# Designing a minibinder against methylated-DNA--[protein]-cysteine S-methyltransferase

Target sequence: MIKQREALSNISRNKNFTAFEKKVYRAICEIPPGEARSYKWVARRIGRGRAYRAVGKALNKNPYPVTIPCHRVVKSDGGIGGYSRGAKLKRRLLKREGVDLRVLRV

Starting binder: SELRRRAKAAEDRFDELFDRAEALLKAGRKREARRVARRVVRLARRIAKEFPDFFDSKEQIENKLETAQDLANEVFNN

Backbone model:
Amino acid sequence: MIKQREALSNISRNKNFTAFEKKVYRAICEIPPGEARSYKWVARRIGRGRAYRAVGKALNKNPYPVTIPCHRVVKSDGGIGGYSRGAKLKRRLLKREGVDLRVLRV
Amino acid sequence: SELRRRAKAAEDRFDELFDRAEALLKAGRKREARRVARRVVRLARRIAKEFPDFFDSKEQIENKLETAQDLANEVFNN
Repeated sequence: MIKQREALSNISRNKNFTAFEKKVYRAICEIPPGEARSYKWVARRIGRGRAYRAVGKALNKNPYPVTIPCHRVVKSDGGIGGYSRGAKLKRRLLKREGVDLRVLRV
Repeated sequence: SELRRRAKAAEDRFDELFDRAEALLKAGRKREARRVARRVVRLARRIAKEFPDFFDSKEQIENKLETAQDLANEVFNN
């Protein structure tokens, strides 16, 4: 609750984020710990159904890792995807949160 | 089906126009970005009206409309 409220405040106040980037980060904040979503899911969530590559670029640019939980965004095929702090850390964070990509539809 | 093909084409055009408006704004071409952003909003409204059954939920429709409006607000405020 406090962490999510802080994340949403940071997103709103950042003058360097485009409207698209703000929408991406807000959508990611909706993903609870223990769950994951795909880049395609995020793109559809924000009304930009074909923009999954641009979603990836926004995630790599995320200046508030963990607080804005971009580690919870993965490939639709179950692949881990990239992470600004490395795929190994991303995999560890997801495992710590109890995410099982084999059963979670993303 | 023909309806599904039209809905997909409209969605593709929406994303194309959206990207074009952002590129124009980034290039400092504000008047052009504003003209394209107005088209983005109009197309989002048309998609919502003509193809509502192709969204997973009413919320998804609302998100598309909001996303289009946010782009327009960004373009007109800069």

All structures and effects described here came from computational prediction, and none was confirmed by experiment.

## Round 1: D15S, D19I

The swaps D15S and D19I were predicted to impair binding. They removed two negative charges from the binder's first helix. Neither the starting design nor the variant had a reliable placement on the target, so no contacts could explain the decline.

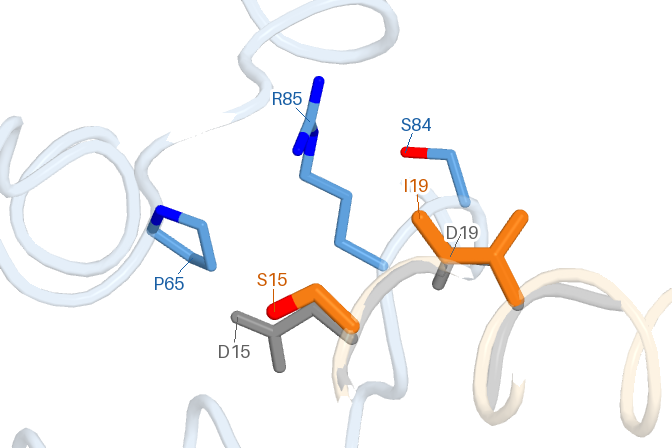
D15S and D19I near target Pro65, Ser84 and Arg85, with the old binder overlaid on the new pose, old side chains in gray, new ones in orange and target residues in blue. Only one of the repeated predictions is pictured each time, with dashes for its possible hydrogen bonds; the text follows the consensus of the predictions, so the two can differ.

## Round 2: E11G, D15A, E74V

With E11G, D15A and E74V, predicted affinity decreased relative to the start. Three acidic side chains, two in helix 1 and one in helix 3, were lost, and the binder's position remained uncertain.

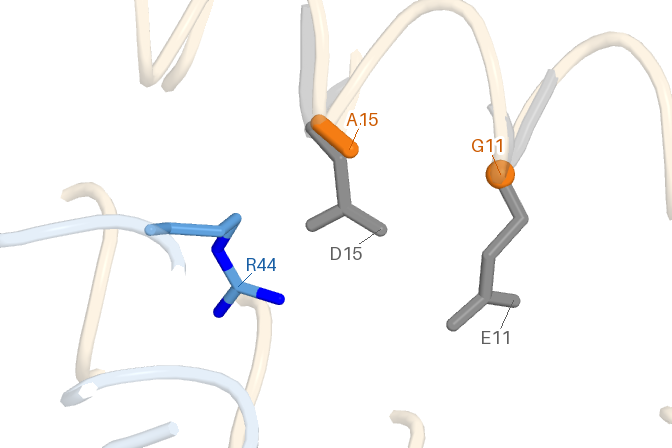
D15A and E11G with target Arg44, the old binder overlaid on the new pose.

## Round 3: F18E, Q60L, N63Y

Combining F18E, Q60L and N63Y was expected to reduce affinity. Helix 1 traded an aromatic ring for a charge and helix 3 became more hydrophobic, but no dependable interface emerged.

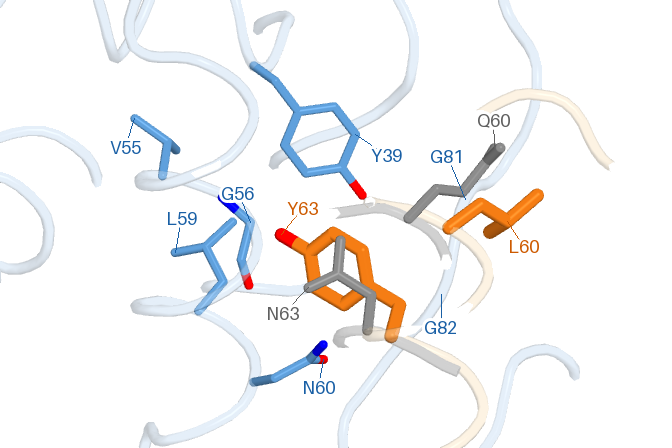
N63Y and Q60L with target residues including Tyr39, Val55 and Leu59, the old binder overlaid on the new pose.

## Round 4: K64Y, T67E, E74K

The helix 3 swaps K64Y, T67E and E74K were predicted to impair binding. Rearranging the charges along this helix left the placement unresolved, and the starting sequence remained the best design so far.

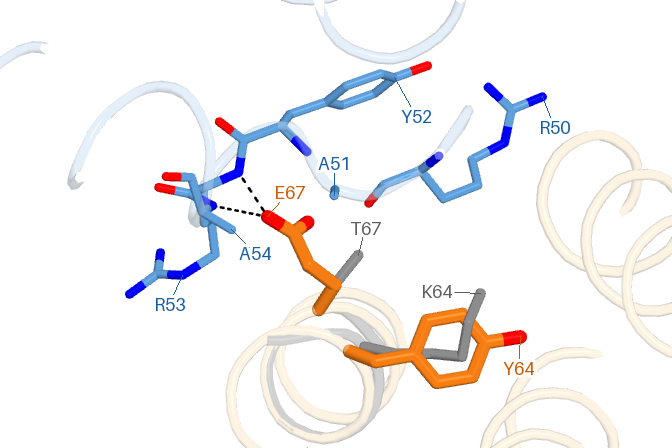
T67E and K64Y with target Arg50 through Ala54, the old binder overlaid on the new pose.

## Round 5: F14Y, D15G, Q60F

Together, F14Y, D15G and Q60F were predicted to improve binding, and all three were carried forward. The binder now had a well-defined pose. In helix 1, Tyr14 rested against target Arg48, which Gly15 only grazed. In helix 3, Phe60 lay against target Arg44, Gly47 and Gly49.

Glycines leave the backbone exposed, and arginines offer flat surfaces, so this patch plausibly suited an aromatic ring. The gain could not, however, be assigned to one swap.

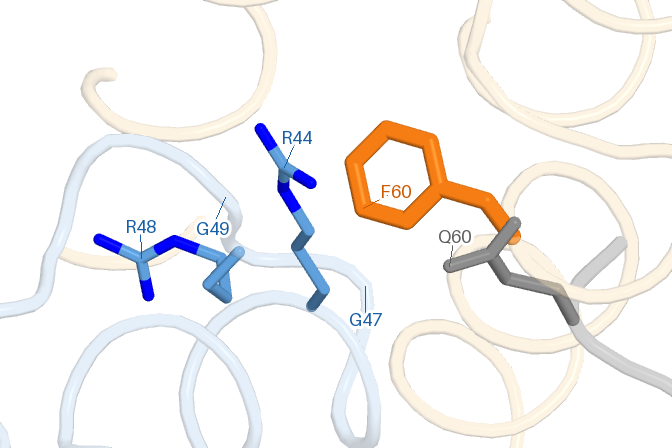
Q60F with target Arg44, Gly47, Arg48 and Gly49.

## Round 6: E11V, E22N, D70P

Predicted affinity decreased sharply with E11V, E22N and D70P, and the pose became unreliable. Binder Glu11 had hydrogen-bonded to the backbone of target Gly49 and touched Arg50. Binder Glu22 had hydrogen-bonded to target Thr18 and the backbone of Ala19 and Phe20, while Asp70 had formed a salt bridge with target Lys23. All three carboxylates disappeared, and proline may also have distorted helix 3.

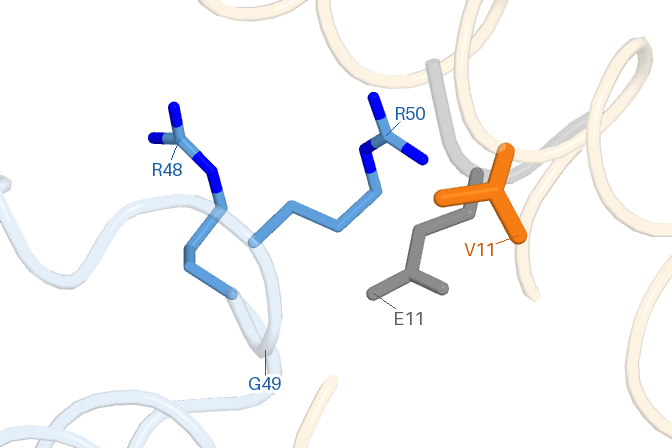
E11V overlaid on the earlier pose, with target Arg48, Gly49 and Arg50.

## Round 7: G15A, F18L, K64E

The set G15A, F18L and K64E was expected to reduce affinity greatly. No clear pose survived. Binder Phe18 had nestled against target Ala19, Phe20 and Arg48, and Lys64 had hydrogen-bonded to the backbone of target Gly47. Leucine lacks a flat ring and glutamate cannot donate that bond, so either change may have mattered, as might the added methyl at position 15.

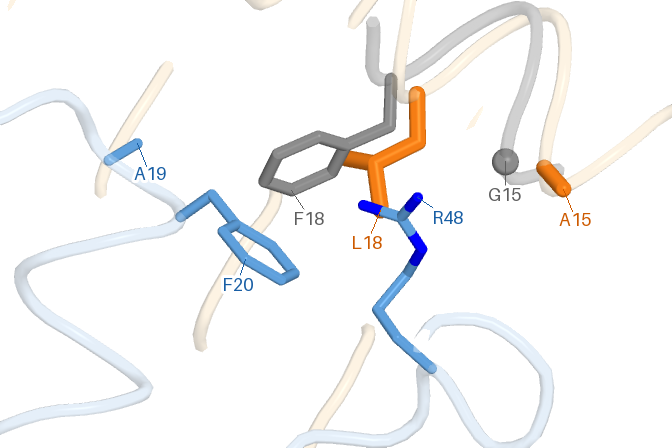
F18L and G15A overlaid on the earlier pose, with target Ala19, Phe20 and Arg48.

## Round 8: G15D, N63A

Pairing G15D with N63A was predicted to impair binding severely, leaving the placement uncertain. Binder Asn63 had hydrogen-bonded to target Arg45 and to the backbone of both Arg44 and Arg45, which alanine's methyl group cannot do. Since aspartate at position 15 seemed compatible with the neighboring target Arg48, losing Asn63 was the likelier cause.

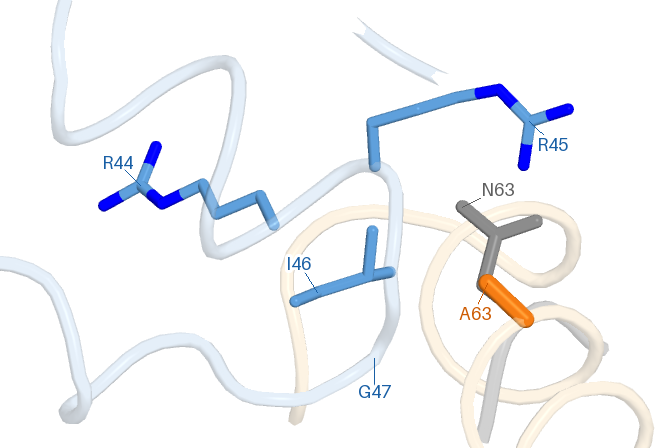
N63A overlaid on the earlier pose, with target Arg44 through Gly47.

## Round 9: F18L, T67A, E74Q

F18L, T67A and E74Q brought a large decrease in predicted affinity, with no dependable pose. Besides the Phe18 ring, the binder gave up the Thr67 hydroxyl and the Glu74 charge. Thr67 had touched target Lys23 and hydrogen-bonded to the Ile46 backbone, and Glu74 had paired with target Lys22. Their separate costs could not be distinguished.

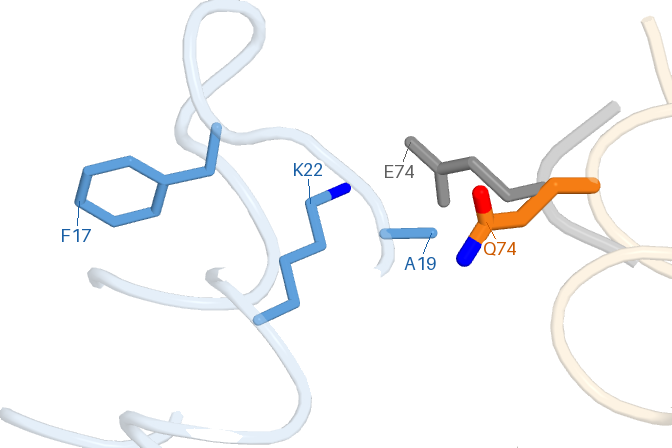
E74Q overlaid on the earlier pose, with target Phe17, Ala19 and Lys22.

## Round 10: E11D, F60Q, N63G

The swaps E11D, F60Q and N63G were expected to reduce affinity markedly. The pose again became uncertain. Binder position 11 kept its charge on a shorter side chain, whereas helix 3 lost both the Phe60 ring and the Asn63 amide, probably loosening its hold on the target's Arg44 to Gly49 stretch.

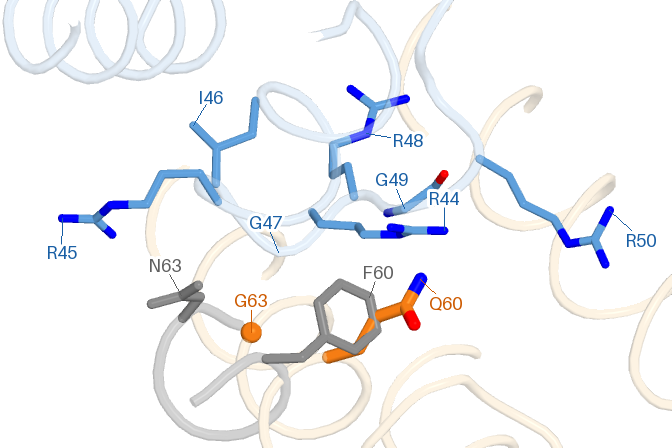
F60Q and N63G with target Arg44 through Arg50.

## Round 11: E11D, G15D, D56P

With E11D, G15D and D56P, predicted affinity increased greatly, and this became the best design so far. Binder Asp11 formed a salt bridge with target Arg50 in place of the glutamate's bond to Gly49. Asp15 bridged to both target Arg48 and Arg50, where glycine had offered almost nothing. In the binder's loop, Pro56 gave up a salt bridge with target Arg44 and made no lasting contact, and Phe18 drew away from target Ala19.

The new charge pairs plausibly outweighed these losses, although proline may also have stiffened the loop. E11D and G15D had each appeared in an unfavorable set, which suggested that their companion swaps had been responsible there.

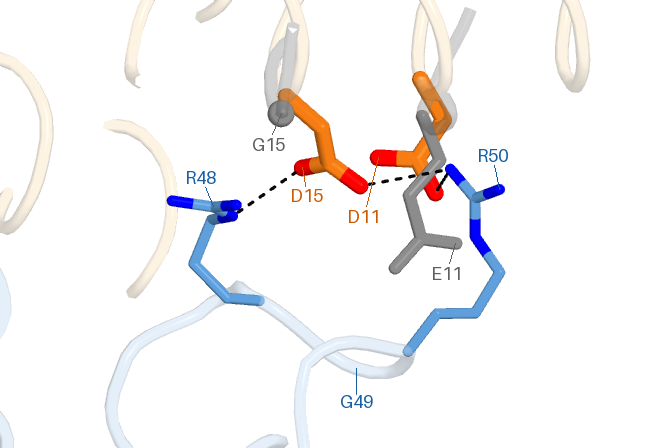
E11D and G15D with target Arg48, Gly49 and Arg50.

## Round 12: D70Q, E74P

D70Q and E74P were predicted to impair binding strongly, and the pose lost definition. Binder Asp70 and Glu74 had paired with target Lys23 and Lys22, respectively. Neither replacement could form a salt bridge, and proline may have disrupted the end of helix 3.

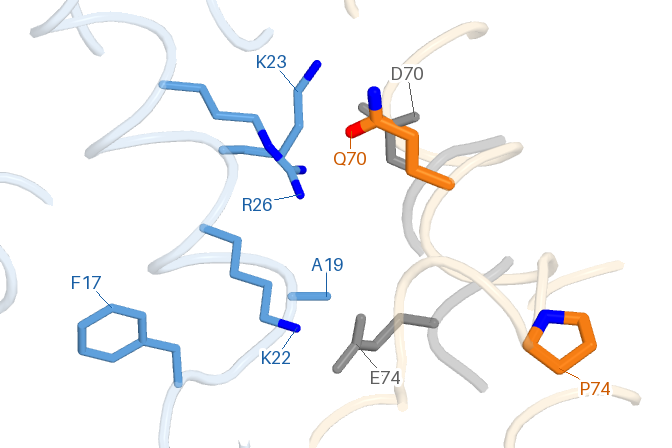
D70Q and E74P overlaid on the earlier pose, with target residues including Lys22, Lys23 and Arg26.

## Round 13: D11Y, F60T, E74L

Predicted affinity decreased steeply after D11Y, F60T and E74L. The variant had no reliable placement. It lacked the acids that had paired with target Arg50 and Lys22, and the small, branched Thr60 probably could not cover the surface that phenylalanine had occupied.

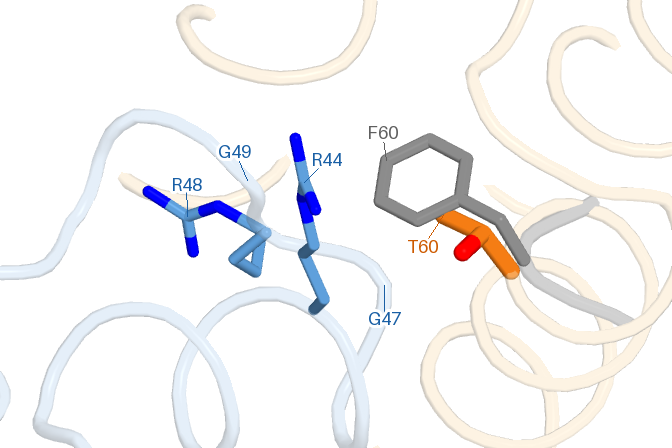
F60T overlaid on the earlier pose, with target Arg44, Gly47, Arg48 and Gly49.

## Round 14: D19E, F60M, E66Y

The combination of D19E, F60M and E66Y was expected to reduce affinity substantially, again without a clear pose. Binder Asp19 had paired with target Arg48, and Glu66 with target Lys23 and Arg45. The swaps lengthened the first acid, removed the second and replaced the Phe60 ring with a flexible chain. Hydrophobic character alone may not have sufficed at position 60.

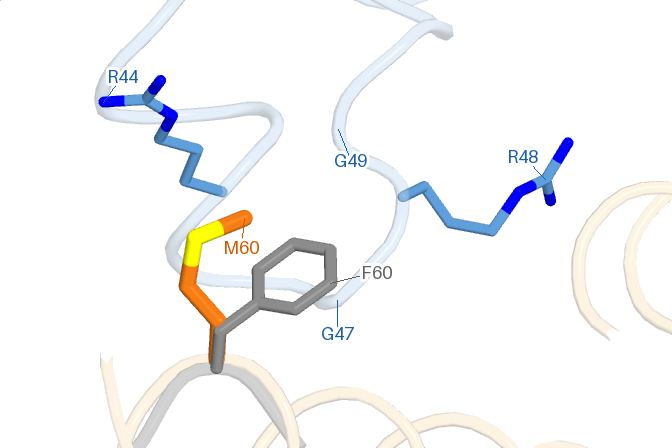
F60M overlaid on the earlier pose, with target Arg44, Gly47, Arg48 and Gly49.

## Round 15: E66K, E74G

The helix 3 swaps E66K and E74G were predicted to improve binding, and both were kept. The local contacts did not explain this. Binder Lys66 replaced two salt bridges with a positive charge close to target Lys23, and Gly74 lost the contacts with target Ala19 and Lys22.

The pose shifted, however. Binder Asp12 now touched target Arg50, while Tyr14 and Asp15 hydrogen-bonded to the backbone of target Gly47 and Gly49, respectively. Phe60 lay against target Trp41, Arg44 and Arg45. The new seating may have compensated even for the further loss of the Asp11 and Asp15 salt bridges to Arg50 and of Tyr14's packing against Arg48.

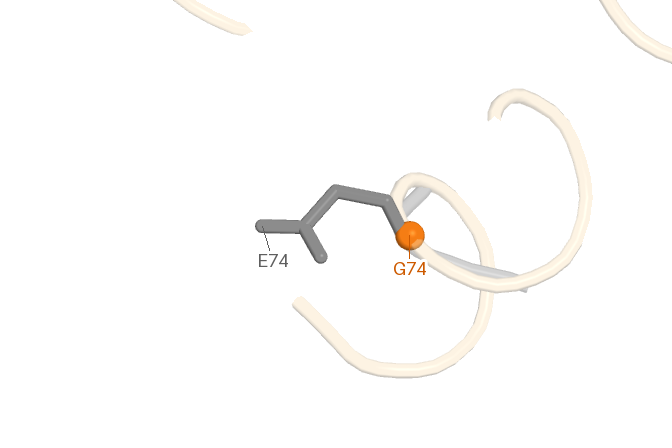
E74G with the old binder overlaid on the new pose and no target residue near enough to draw.

## Round 16: Y14N, F60E

Y14N and F60E caused a large decrease in predicted affinity. Binder Asn14 lost tyrosine's bond to target Gly47. Glu60 formed a salt bridge with target Arg44 but no longer covered Trp41 or Arg45. As the pose moved, binder Asp11 regained target Arg50 and Glu22 bonded to the target's Ala19 and Phe20 backbone, while Asp12 lost its contact and Asp15 its backbone bonds. Extra charge pairs apparently could not replace what the two rings had provided.

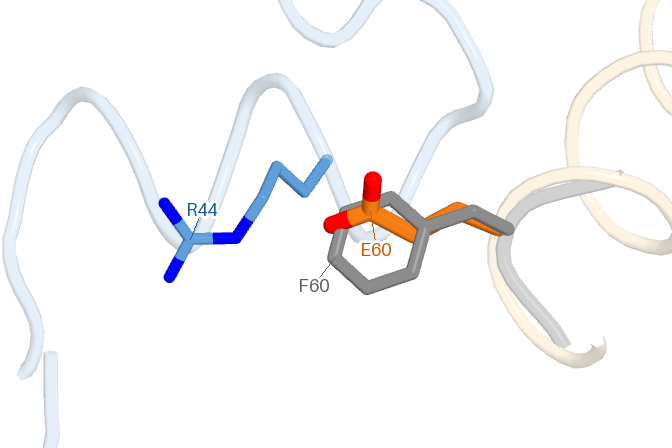
F60E with target Arg44, the old binder overlaid on the new pose.

## Round 17: F60W, D70N

F60W with D70N was predicted to impair binding severely, and the placement became unreliable. Tryptophan may have been too bulky for phenylalanine's place against target Trp41, Arg44 and Arg45. Equally, neutral Asn70 could not keep the salt bridge to target Lys23.

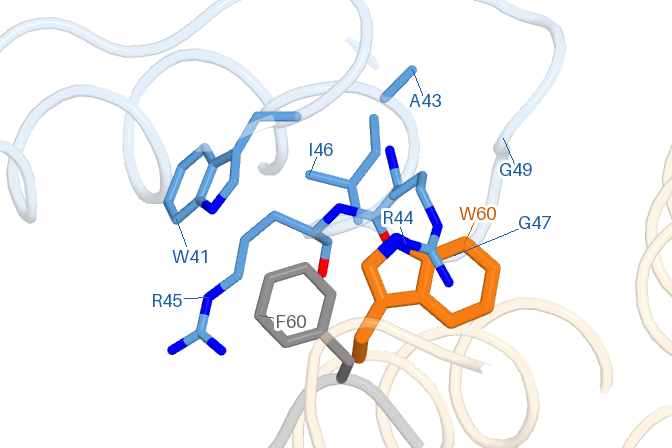
F60W overlaid on the earlier pose, with target residues including Trp41, Arg44 and Arg45.

## The final design and the target's preferences

The best design came from round 15 and was predicted to bind far better than the start. It carried E11D, F14Y, D56P, Q60F, E66K and E74G, with Asp15 restored.

Final binder: SELRRRAKAADDRYDELFDRAEALLKAGRKREARRVARRVVRLARRIAKEFPDFFPSKEFIENKLKTAQDLANGVFNN

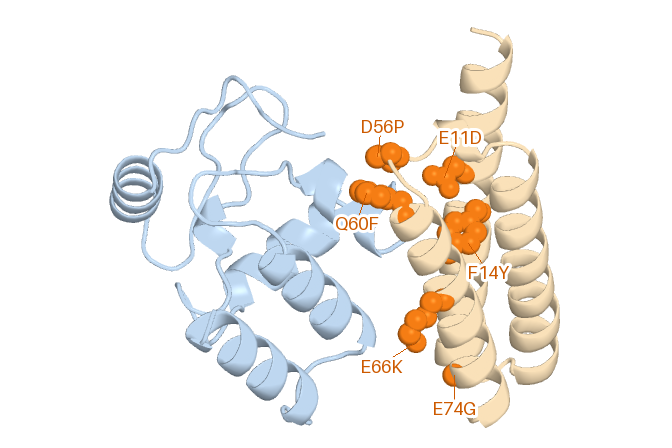
The final complex, with the target in pale blue, the binder in pale orange and side chains that differ from the start as orange spheres.

The predictions favored acids facing the target's basic residues: binder Asp15 and Asp19 at Arg48, Glu16 at Arg50, Glu59 at Arg45 and Asp70 at Lys23. They also favored aromatic rings, with binder Phe60 against target Trp41, Arg44 and Arg45, and Phe18 against Arg48. Hydrogen bonds from binder Tyr14, Asp15, Asn63 and Thr67 engaged the target backbone from Arg45 to Arg50, so these positions appeared to need polar groups of suitable reach.

The changes to avoid, on these predictions, were replacing Phe60 or Phe18, stripping the polar groups from Asn63 or Thr67, neutralizing Asp70 and putting proline in helix 3. The salt bridges of binder Glu66 and Glu74, by contrast, were dispensable. Because every round combined swaps, each of these preferences remained an inference.